# Side-chain swaps in a minibinder against a Spirochaetota bifunctional nuclease family protein

The target was a bifunctional nuclease family protein from Spirochaetota, or possibly one domain of it: MTLCRVEVASIYLDESTGSPIVVLKDTASDNVLPILIAPLEASLIAIELEGKRPARPLTHDLIASILAALQWSVESVVVEDLRNNIFYAKITLVSGETRLEIDSRPSDAIALSLRTRSPIFVRKKVFALAMGIEQAVKKMDEETLREMLEDMEIDDAGGKMM

The starting design was a minibinder of 77 residues: QKEEEKREKREELKIILKAKFRLFKNGLEKDNADYSDKEIKEGMVDFYKKKEKNGEKIYLSTALKDFKEFMEERRAQ

The predicted pose of the binder on its target:
Amino acid sequence: MTLCRVEVASIYLDESTGSPIVVLKDTASDNVLPILIAPLEASLIAIELEGKRPARPLTHDLIASILAALQWSVESVVVEDLRNNIFYAKITLVSGETRLEIDSRPSDAIALSLRTRSPIFVRKKVFALAMGIEQAVKKMDEETLREMLEDMEIDDAGGKMM
Amino acid sequence: QKEEEKREKREELKIILKAKFRLFKNGLEKDNADYSDKEIKEGMVDFYKKKEKNGEKIYLSTALKDFKEFMEERRAQ
Repeated sequence: MTLCRVEVASIYLDESTGSPIVVLKDTASDNVLPILIAPLEASLIAIELEGKRPARPLTHDLIASILAALQWSVESVVVEDLRNNIFYAKITLVSGETRLEIDSRPSDAIALSLRTRSPIFVRKKVFALAMGIEQAVKKMDEETLREMLEDMEIDDAGGKMM
Repeated sequence: QKEEEKREKREELKIILKAKFRLFKNGLEKDNADYSDKEIKEGMVDFYKKKEKNGEKIYLSTALKDFKEFMEERRAQ
């Protein structure tokens, strides 16, 4: 119900799973939401965050061009749910007074929002679900928690984003 | 199936821990605090276990502030 405005705080590679993680940060708090995404989509998000303009349009550039040609625009994207460890996103498209909501992976929605300079939101209940997971971390036995942190390797490539 | 669900939850917790480590490290660096990665990791273990021992909740909105205060108190001892 309540939406939190967020921005992409970072992207990093999780070496234990081999998968990139995008971190969304609430602009009004220290709340963060890490989302596991696919490598291709992570690279597309990273390109946009760095302000790079590829010589040829990438997939999300093409989608944005198609929408523009049809006189539709991206109004917003929302990470709206977390079910069975899967994040769900919705892209709201607008043309005049007509609105369409499109189901999307968070990675695609985020990439498109960055290309179109549309706002990104996370539904408050998604942060609440993530907070429940945070309490589970607190209750983890000390040996397991220490092992997870000690085995952690964090790639700092591109980590100096301001 | 219960074993697979346990493994999935463990992997999810690892992702959360990595995100929290980056948040805490970046926050400490912004304050020019000179902590090594090892010190931050050890501090995180102590932080979470102190919260559990005291029956205290960790709030997403204040976690960085609480951790910074914890690390200052920890270093002063």

The site on the target spanned strands bearing Tyr12, Asp14, Ile21, Val32, Pro34 and Leu36, a loop containing Asn84 and Asn85, and a largely helical stretch from Phe127 to Met152 that mixed hydrophobic and charged side chains. All structures and outcomes here were predicted rather than measured, and real binding may differ.

1. Leu23Met, in the binder's first helix, was predicted to be neutral, and the start remained the running best. The methionine lay against target Ile21. The starting design could not be placed reliably on the target, so there were no leucine contacts to compare, but exchanging one hydrophobic side chain for another brought no evident advantage.

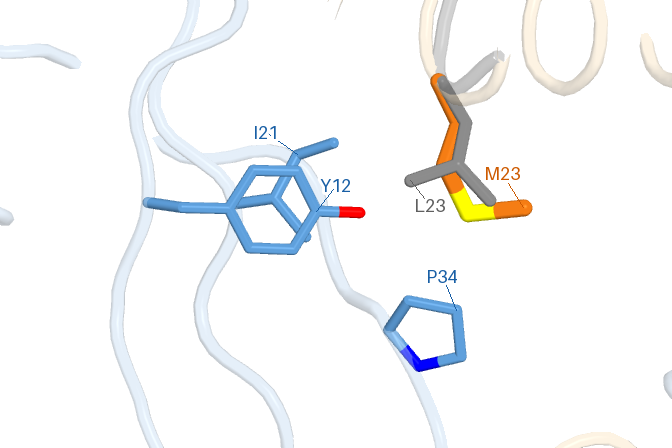
Leu23Met, with the old side chain in gray, the new one in orange, and target Tyr12, Ile21 and Pro34 in blue. Dashes in these pictures mark polar contacts in a single prediction; some don't hold up in repeat predictions, and the text doesn't count them.

2. With Arg10Ile, nearer the beginning of that helix, the design ranked about level with the start and was set aside. The isoleucine touched target Met148, whereas the arginine had no dependable placement. The pairing was chemically reasonable, but apparently too little to matter.

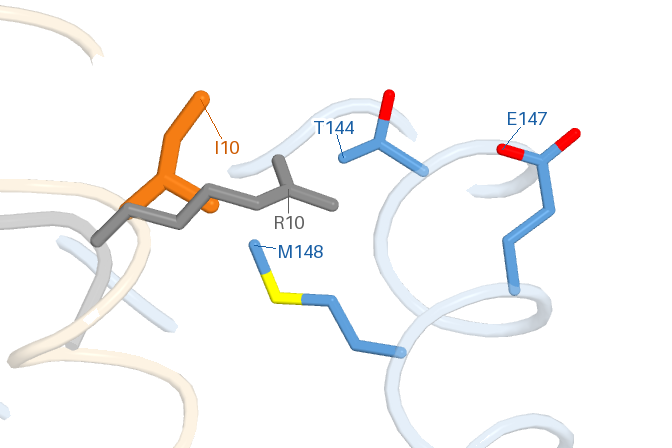
Arg10Ile beside target Thr144, Glu147 and Met148.

3. Lys18Arg, also in the first helix, left the ranking essentially unchanged and was not kept. The swap preserved the positive charge while replacing an amine with a broader guanidinium group. The binder's position was uncertain with either residue, leaving no contacts to interpret.

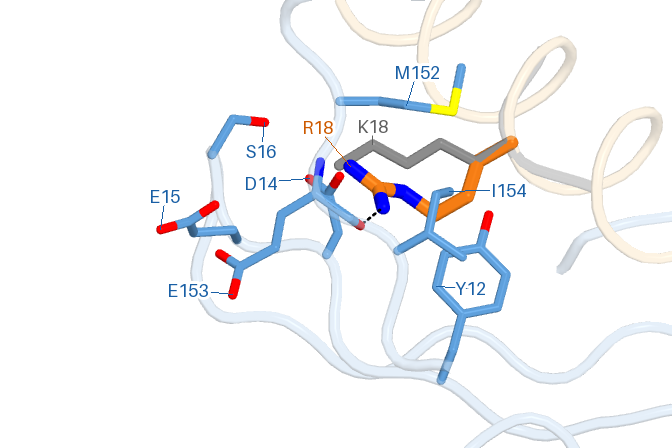
Lys18Arg with target residues including Tyr12, Asp14, Met152 and Glu153.

4. The modelled interface improved with Ile15Asn, and this design became the running best. The binder now had a defined position, yet the new asparagine in its first helix made no consistent contact with the target. A polar residue may have suited this spot better than a branched hydrophobic one, although the contacts did not explain the gain.

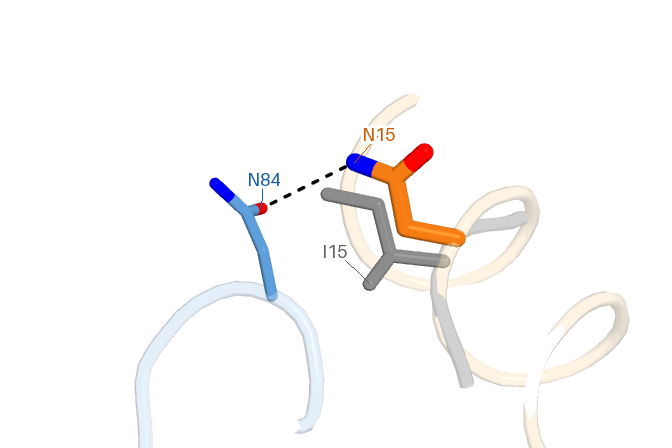
Ile15Asn near target Asn84.

5. Lys30Ile, added to the Asn15 design, was predicted to be harmless but no help, and was dropped. The lysine, late in the first helix, had lacked a regular partner, while the isoleucine rested on target Tyr12. Elsewhere, binder Leu13 left target Met140 and binder Lys14 lost its salt bridge to target Asp151, which may have cancelled the benefit.

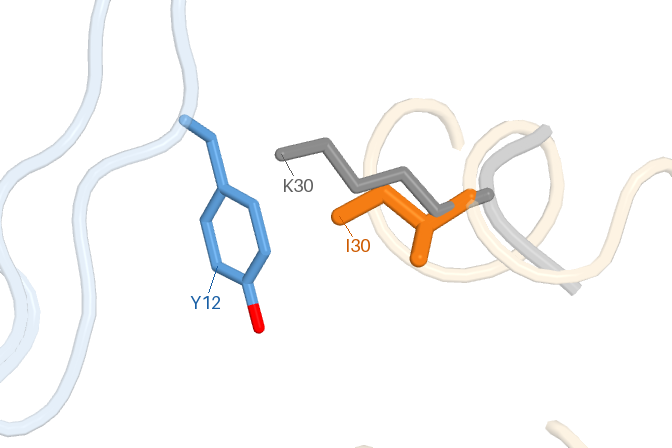
Lys30Ile next to target Tyr12.

6. Glu56Trp, in the loop after the binder's second helix, ranked worse than the running best. The glutamate had made a backbone hydrogen bond to target Lys138; with tryptophan, the binder could no longer be placed with confidence. Such a bond does not require a glutamate side chain, so the bulky ring or the lost charge may have acted by altering the loop.

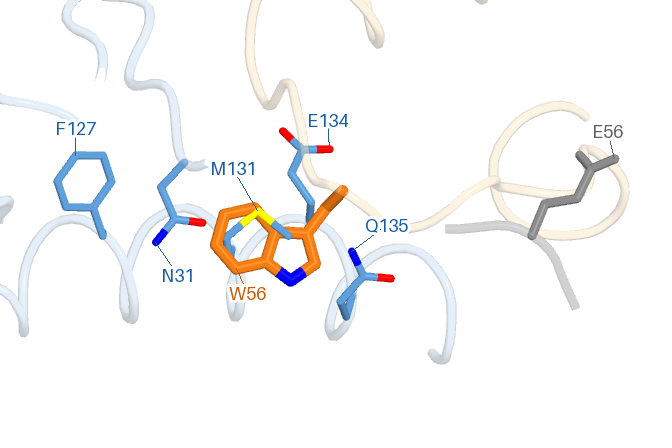
Glu56Trp with target Asn31, Phe127, Met131, Glu134 and Gln135.

7. Ile58Val, in the same loop, was predicted to destabilize the complex. The isoleucine had leaned on target Glu134 and Lys138 and made a backbone hydrogen bond to target Gln135. Valine is only one carbon smaller, yet the docking became uncertain, suggesting that the loop relied on a close fit against those side chains.

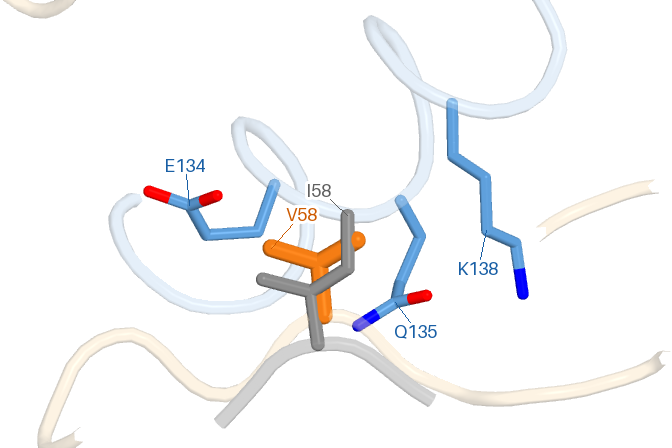
Ile58Val beside target Glu134, Gln135 and Lys138.

8. Arg22Leu was predicted to be strongly beneficial and joined Asn15 in the running best. The arginine, in the first helix, had only grazed target Asp156, whereas the leucine nestled among target Tyr12, Asp14, Ser19 and Ile21. Binder Lys18 also gained contacts with target Ser19 and Leu36, including a hydrogen bond to the serine, although binder Leu17 left target Met140. A compact, uncharged side chain probably let the helix settle onto the strands, where burying arginine would be costly.

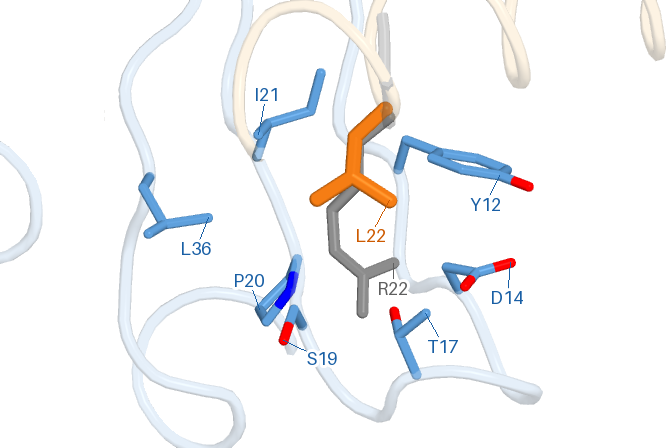
Arg22Leu with target residues including Tyr12, Asp14, Ser19 and Ile21.

9. The modelled interface deteriorated sharply with Tyr59Val. The tyrosine in the binder's loop had lain against target Met131, a favorable pairing of aromatic ring and sulfur, and valine found no lasting partner. Binder Leu23 and Lys25 also lost their packing against target Val32 and Asp14, respectively, so the effect seemed to spread to the first helix.

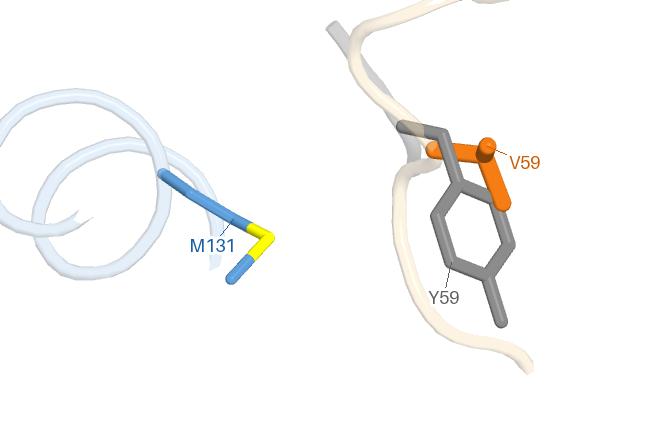
Tyr59Val near target Met131.

10. Ala19Ser was predicted to be harmful. The alanine, midway along the first helix, had lightly brushed target Ile21 and Pro34, while the serine hydrogen-bonded to target Asn85. New salt bridges formed to target Asp155 and Asp156, but binder Leu22, Leu23 and Lys25 each lost a contact with the strands. The added polar interactions apparently did not repay that packing.

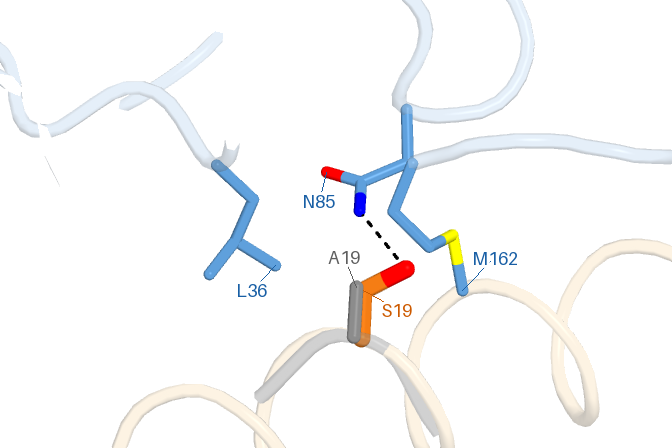
Ala19Ser with target Leu36, Asn85 and Met162.

11. The design carrying Ile58Leu ranked worse. Leucine kept the contact with target Lys138 and added one with target Glu134, but lacked the isoleucine's backbone hydrogen bond to target Gln135. The salt bridge from binder Lys14 to target Asp151 also disappeared. Since valine had fared poorly too, this loop position seemed to need isoleucine's shape as well as its hydrophobicity.

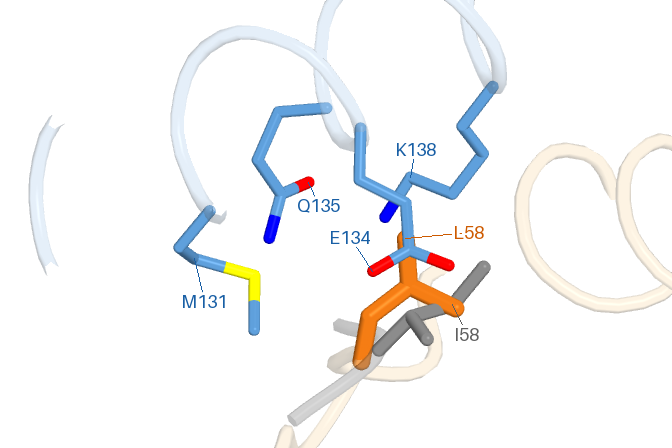
Ile58Leu among target Met131, Glu134, Gln135 and Lys138.

12. Lys20Leu was predicted to destabilize the complex severely. From the first helix, the lysine had both lain along target Glu134 and formed a salt bridge with it. Leucine could offer a nonpolar surface but no countercharge, and no reliable binding arrangement emerged. Loss of the charge pair was a plausible cause.

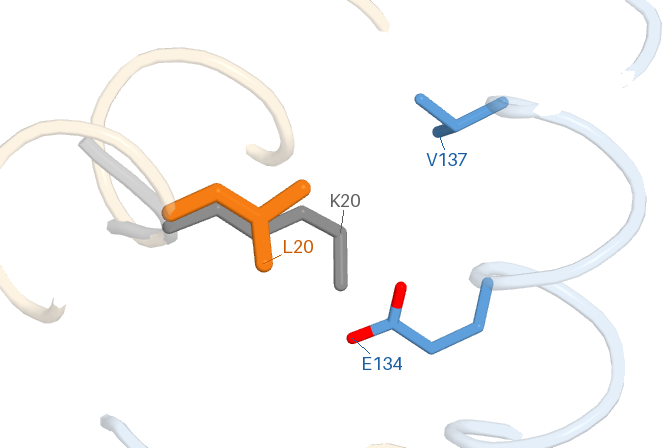
Lys20Leu beside target Glu134 and Val137.

13. Ile16Arg, a helical turn earlier, was predicted to be deleterious. The isoleucine had touched target Asn85; the arginine reached target Phe87 and Ile133 and hydrogen-bonded to the backbone of target Pro34. Meanwhile binder Leu23 parted from target Val32. Placing a charge among such hydrophobic neighbors may have cost more than the hydrogen bond returned.

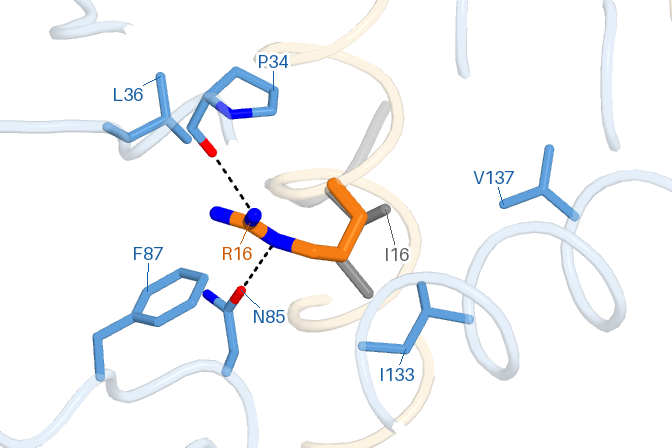
Ile16Arg with target residues including Pro34, Asn85, Phe87 and Ile133.

14. With Lys20Tyr, the design ranked far worse. The tyrosine met target Ile133, giving up the lysine's packing and salt bridge with target Glu134. The binder shifted, and its Glu12 and Ile16 lost contacts with the target loop around Asn85. Neither an aliphatic nor an aromatic replacement had served here, which pointed to a need for lysine's charge or flexible reach.

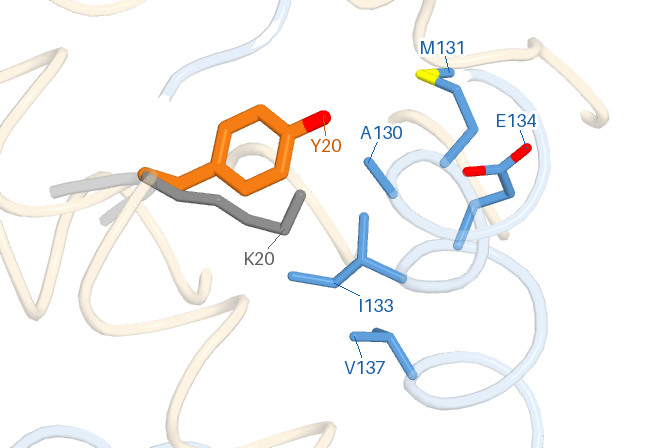
Lys20Tyr with target residues including Ile133, Glu134 and Val137.

15. Arg10Ile, now made on the design carrying Asn15 and Leu22, was again predicted to be neutral and was not retained. The arginine had formed a salt bridge with target Glu147 and rested on target Met148, which the isoleucine only skimmed. That salt bridge appeared dispensable, though a new contact between binder Ile16 and target Phe87 may have compensated.

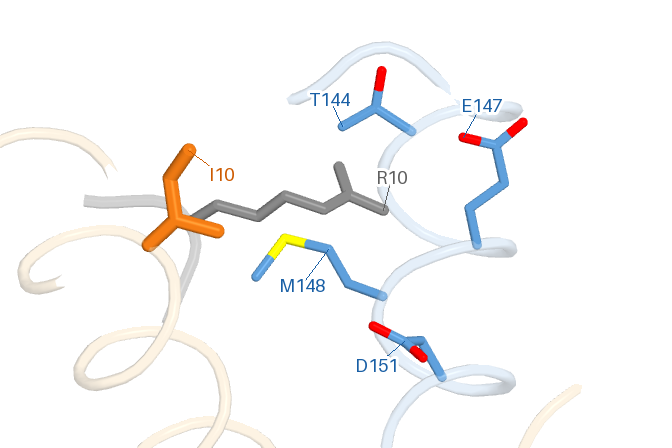
Arg10Ile near target Thr144, Glu147, Met148 and Asp151.

16. Ile16Phe was predicted to stabilize the complex and was carried forward in the running best. Where isoleucine had touched target Asn85, the ring lay across target Ile133, Glu134 and Val137. Binder Asn15 took up the contact with target Asn85, and binder Glu12 and Tyr48 gained packing on the target helix, though a few contacts were lost, including the backbone hydrogen bond from binder Ile58. Phenylalanine probably suited this largely nonpolar patch by offering reach without arginine's charge.

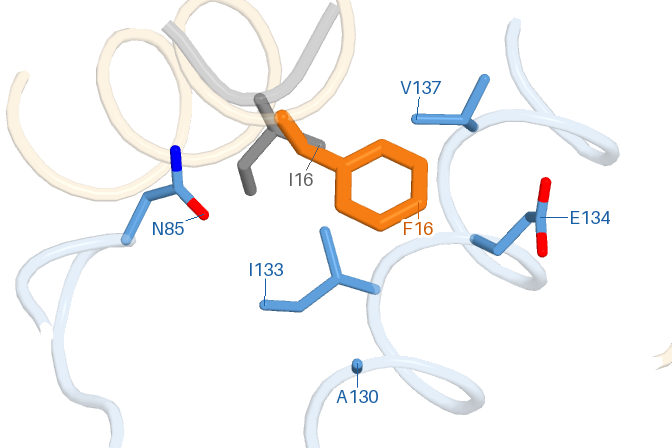
Ile16Phe with target Asn85, Ala130, Ile133, Glu134 and Val137.

17. Glu52Asp, in the binder's second helix, made the modelled interface deteriorate greatly. The glutamate had lain against target Lys138 and Lys139, whereas aspartate held no persistent contact. Binder Lys51, Glu56 and Ile58 also lost interactions, while others formed nearby. Because the charge was unchanged, the likely causes were aspartate's shorter reach or its lower preference for helices.

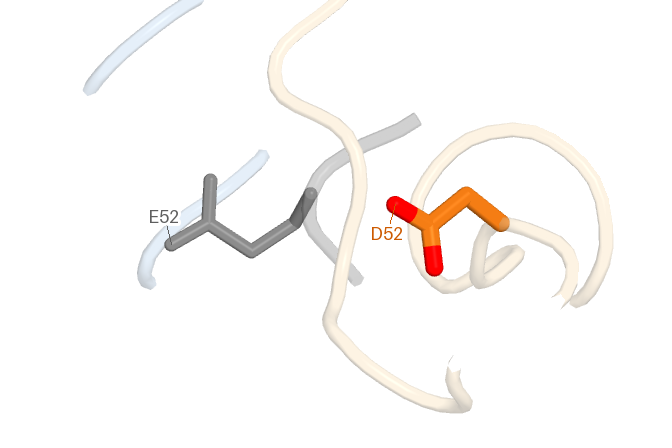
Glu52Asp in the binder, with no target residue drawn.

18. Lys57Trp, in the binder's loop, was predicted to be very harmful. Tryptophan made fuller contact with target Lys138, which the lysine had scarcely reached. However, binder Leu22 and Lys25 lost their packing against target Asp14, as did binder Leu23 against target Val32. Accommodating the large ring may have eased the first helix away from the strands.

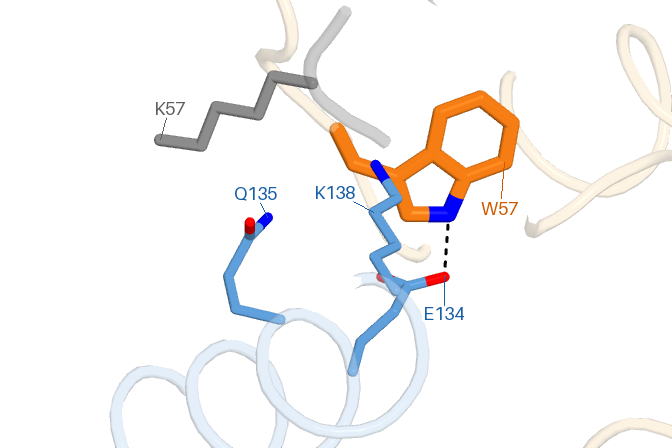
Lys57Trp beside target Glu134, Gln135 and Lys138.

19. Lys51Glu, a charge reversal in the second helix, ranked far worse than the running best. The lysine had run alongside target Lys138, and the glutamate hardly met that residue despite their opposite charges. Binder Tyr48, Glu52 and Glu56 lost contacts with target Leu145, Lys139 and Lys138, respectively. The lysine's long aliphatic stem may have mattered more than charge matching, or another acid may have unsettled its acidic neighbors on the binder.

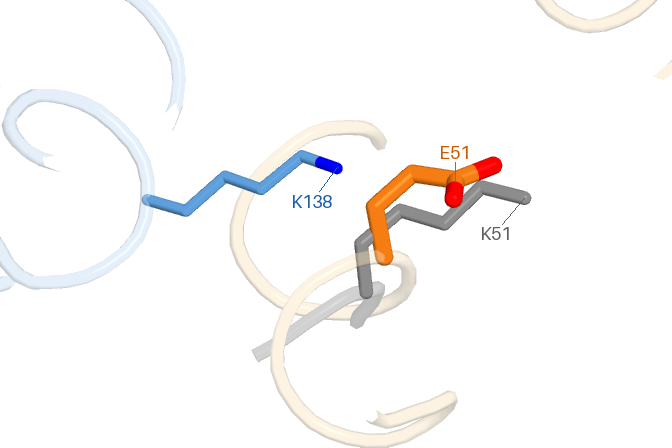
Lys51Glu next to target Lys138.

The best design overall was design 16, which combined Ile15Asn, Ile16Phe and Arg22Leu, ranked far better than the start and had a confidently predicted interface: QKEEEKREKREELKNFLKAKFLLFKNGLEKDNADYSDKEIKEGMVDFYKKKEKNGEKIYLSTALKDFKEFMEERRAQ

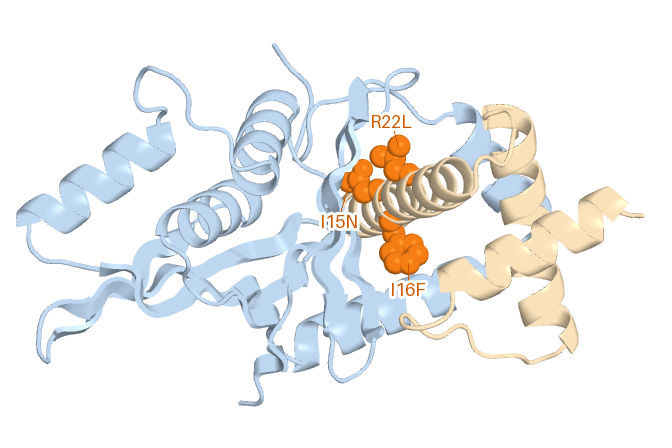
The whole complex, with the target in pale blue, the binder in pale orange, and binder Asn15, Phe16 and Leu22 as orange spheres.

Against this target, the predictions favored a first helix that bridged the strands and the helical region with well-fitted hydrophobic side chains. On the binder, that meant leucine at 22 against target Tyr12 and Ile21, and phenylalanine at 16 against target Ile133 and Val137, with arginine disfavored at both. They also favored asparagine over isoleucine at 15, alanine over serine at 19, and lysine at 20 to pair with target Glu134. Binder Leu13, Leu17, Phe21 and Tyr48 supplied further packing on the helical region, although no swap tested them.

In the binder's second helix and the following loop, the predictions favored keeping the long side chains of Lys51 and Glu52 and the particular branching of Ile58, all gathered around target Lys138, along with tyrosine at binder position 59. The changes to avoid there were shortening residues 52, 58 or 59, reversing the charge at 51, and introducing tryptophan at 56 or 57. A new local contact was generally a poor trade when it came with looser packing of binder Leu22 and Leu23 on the target's strands.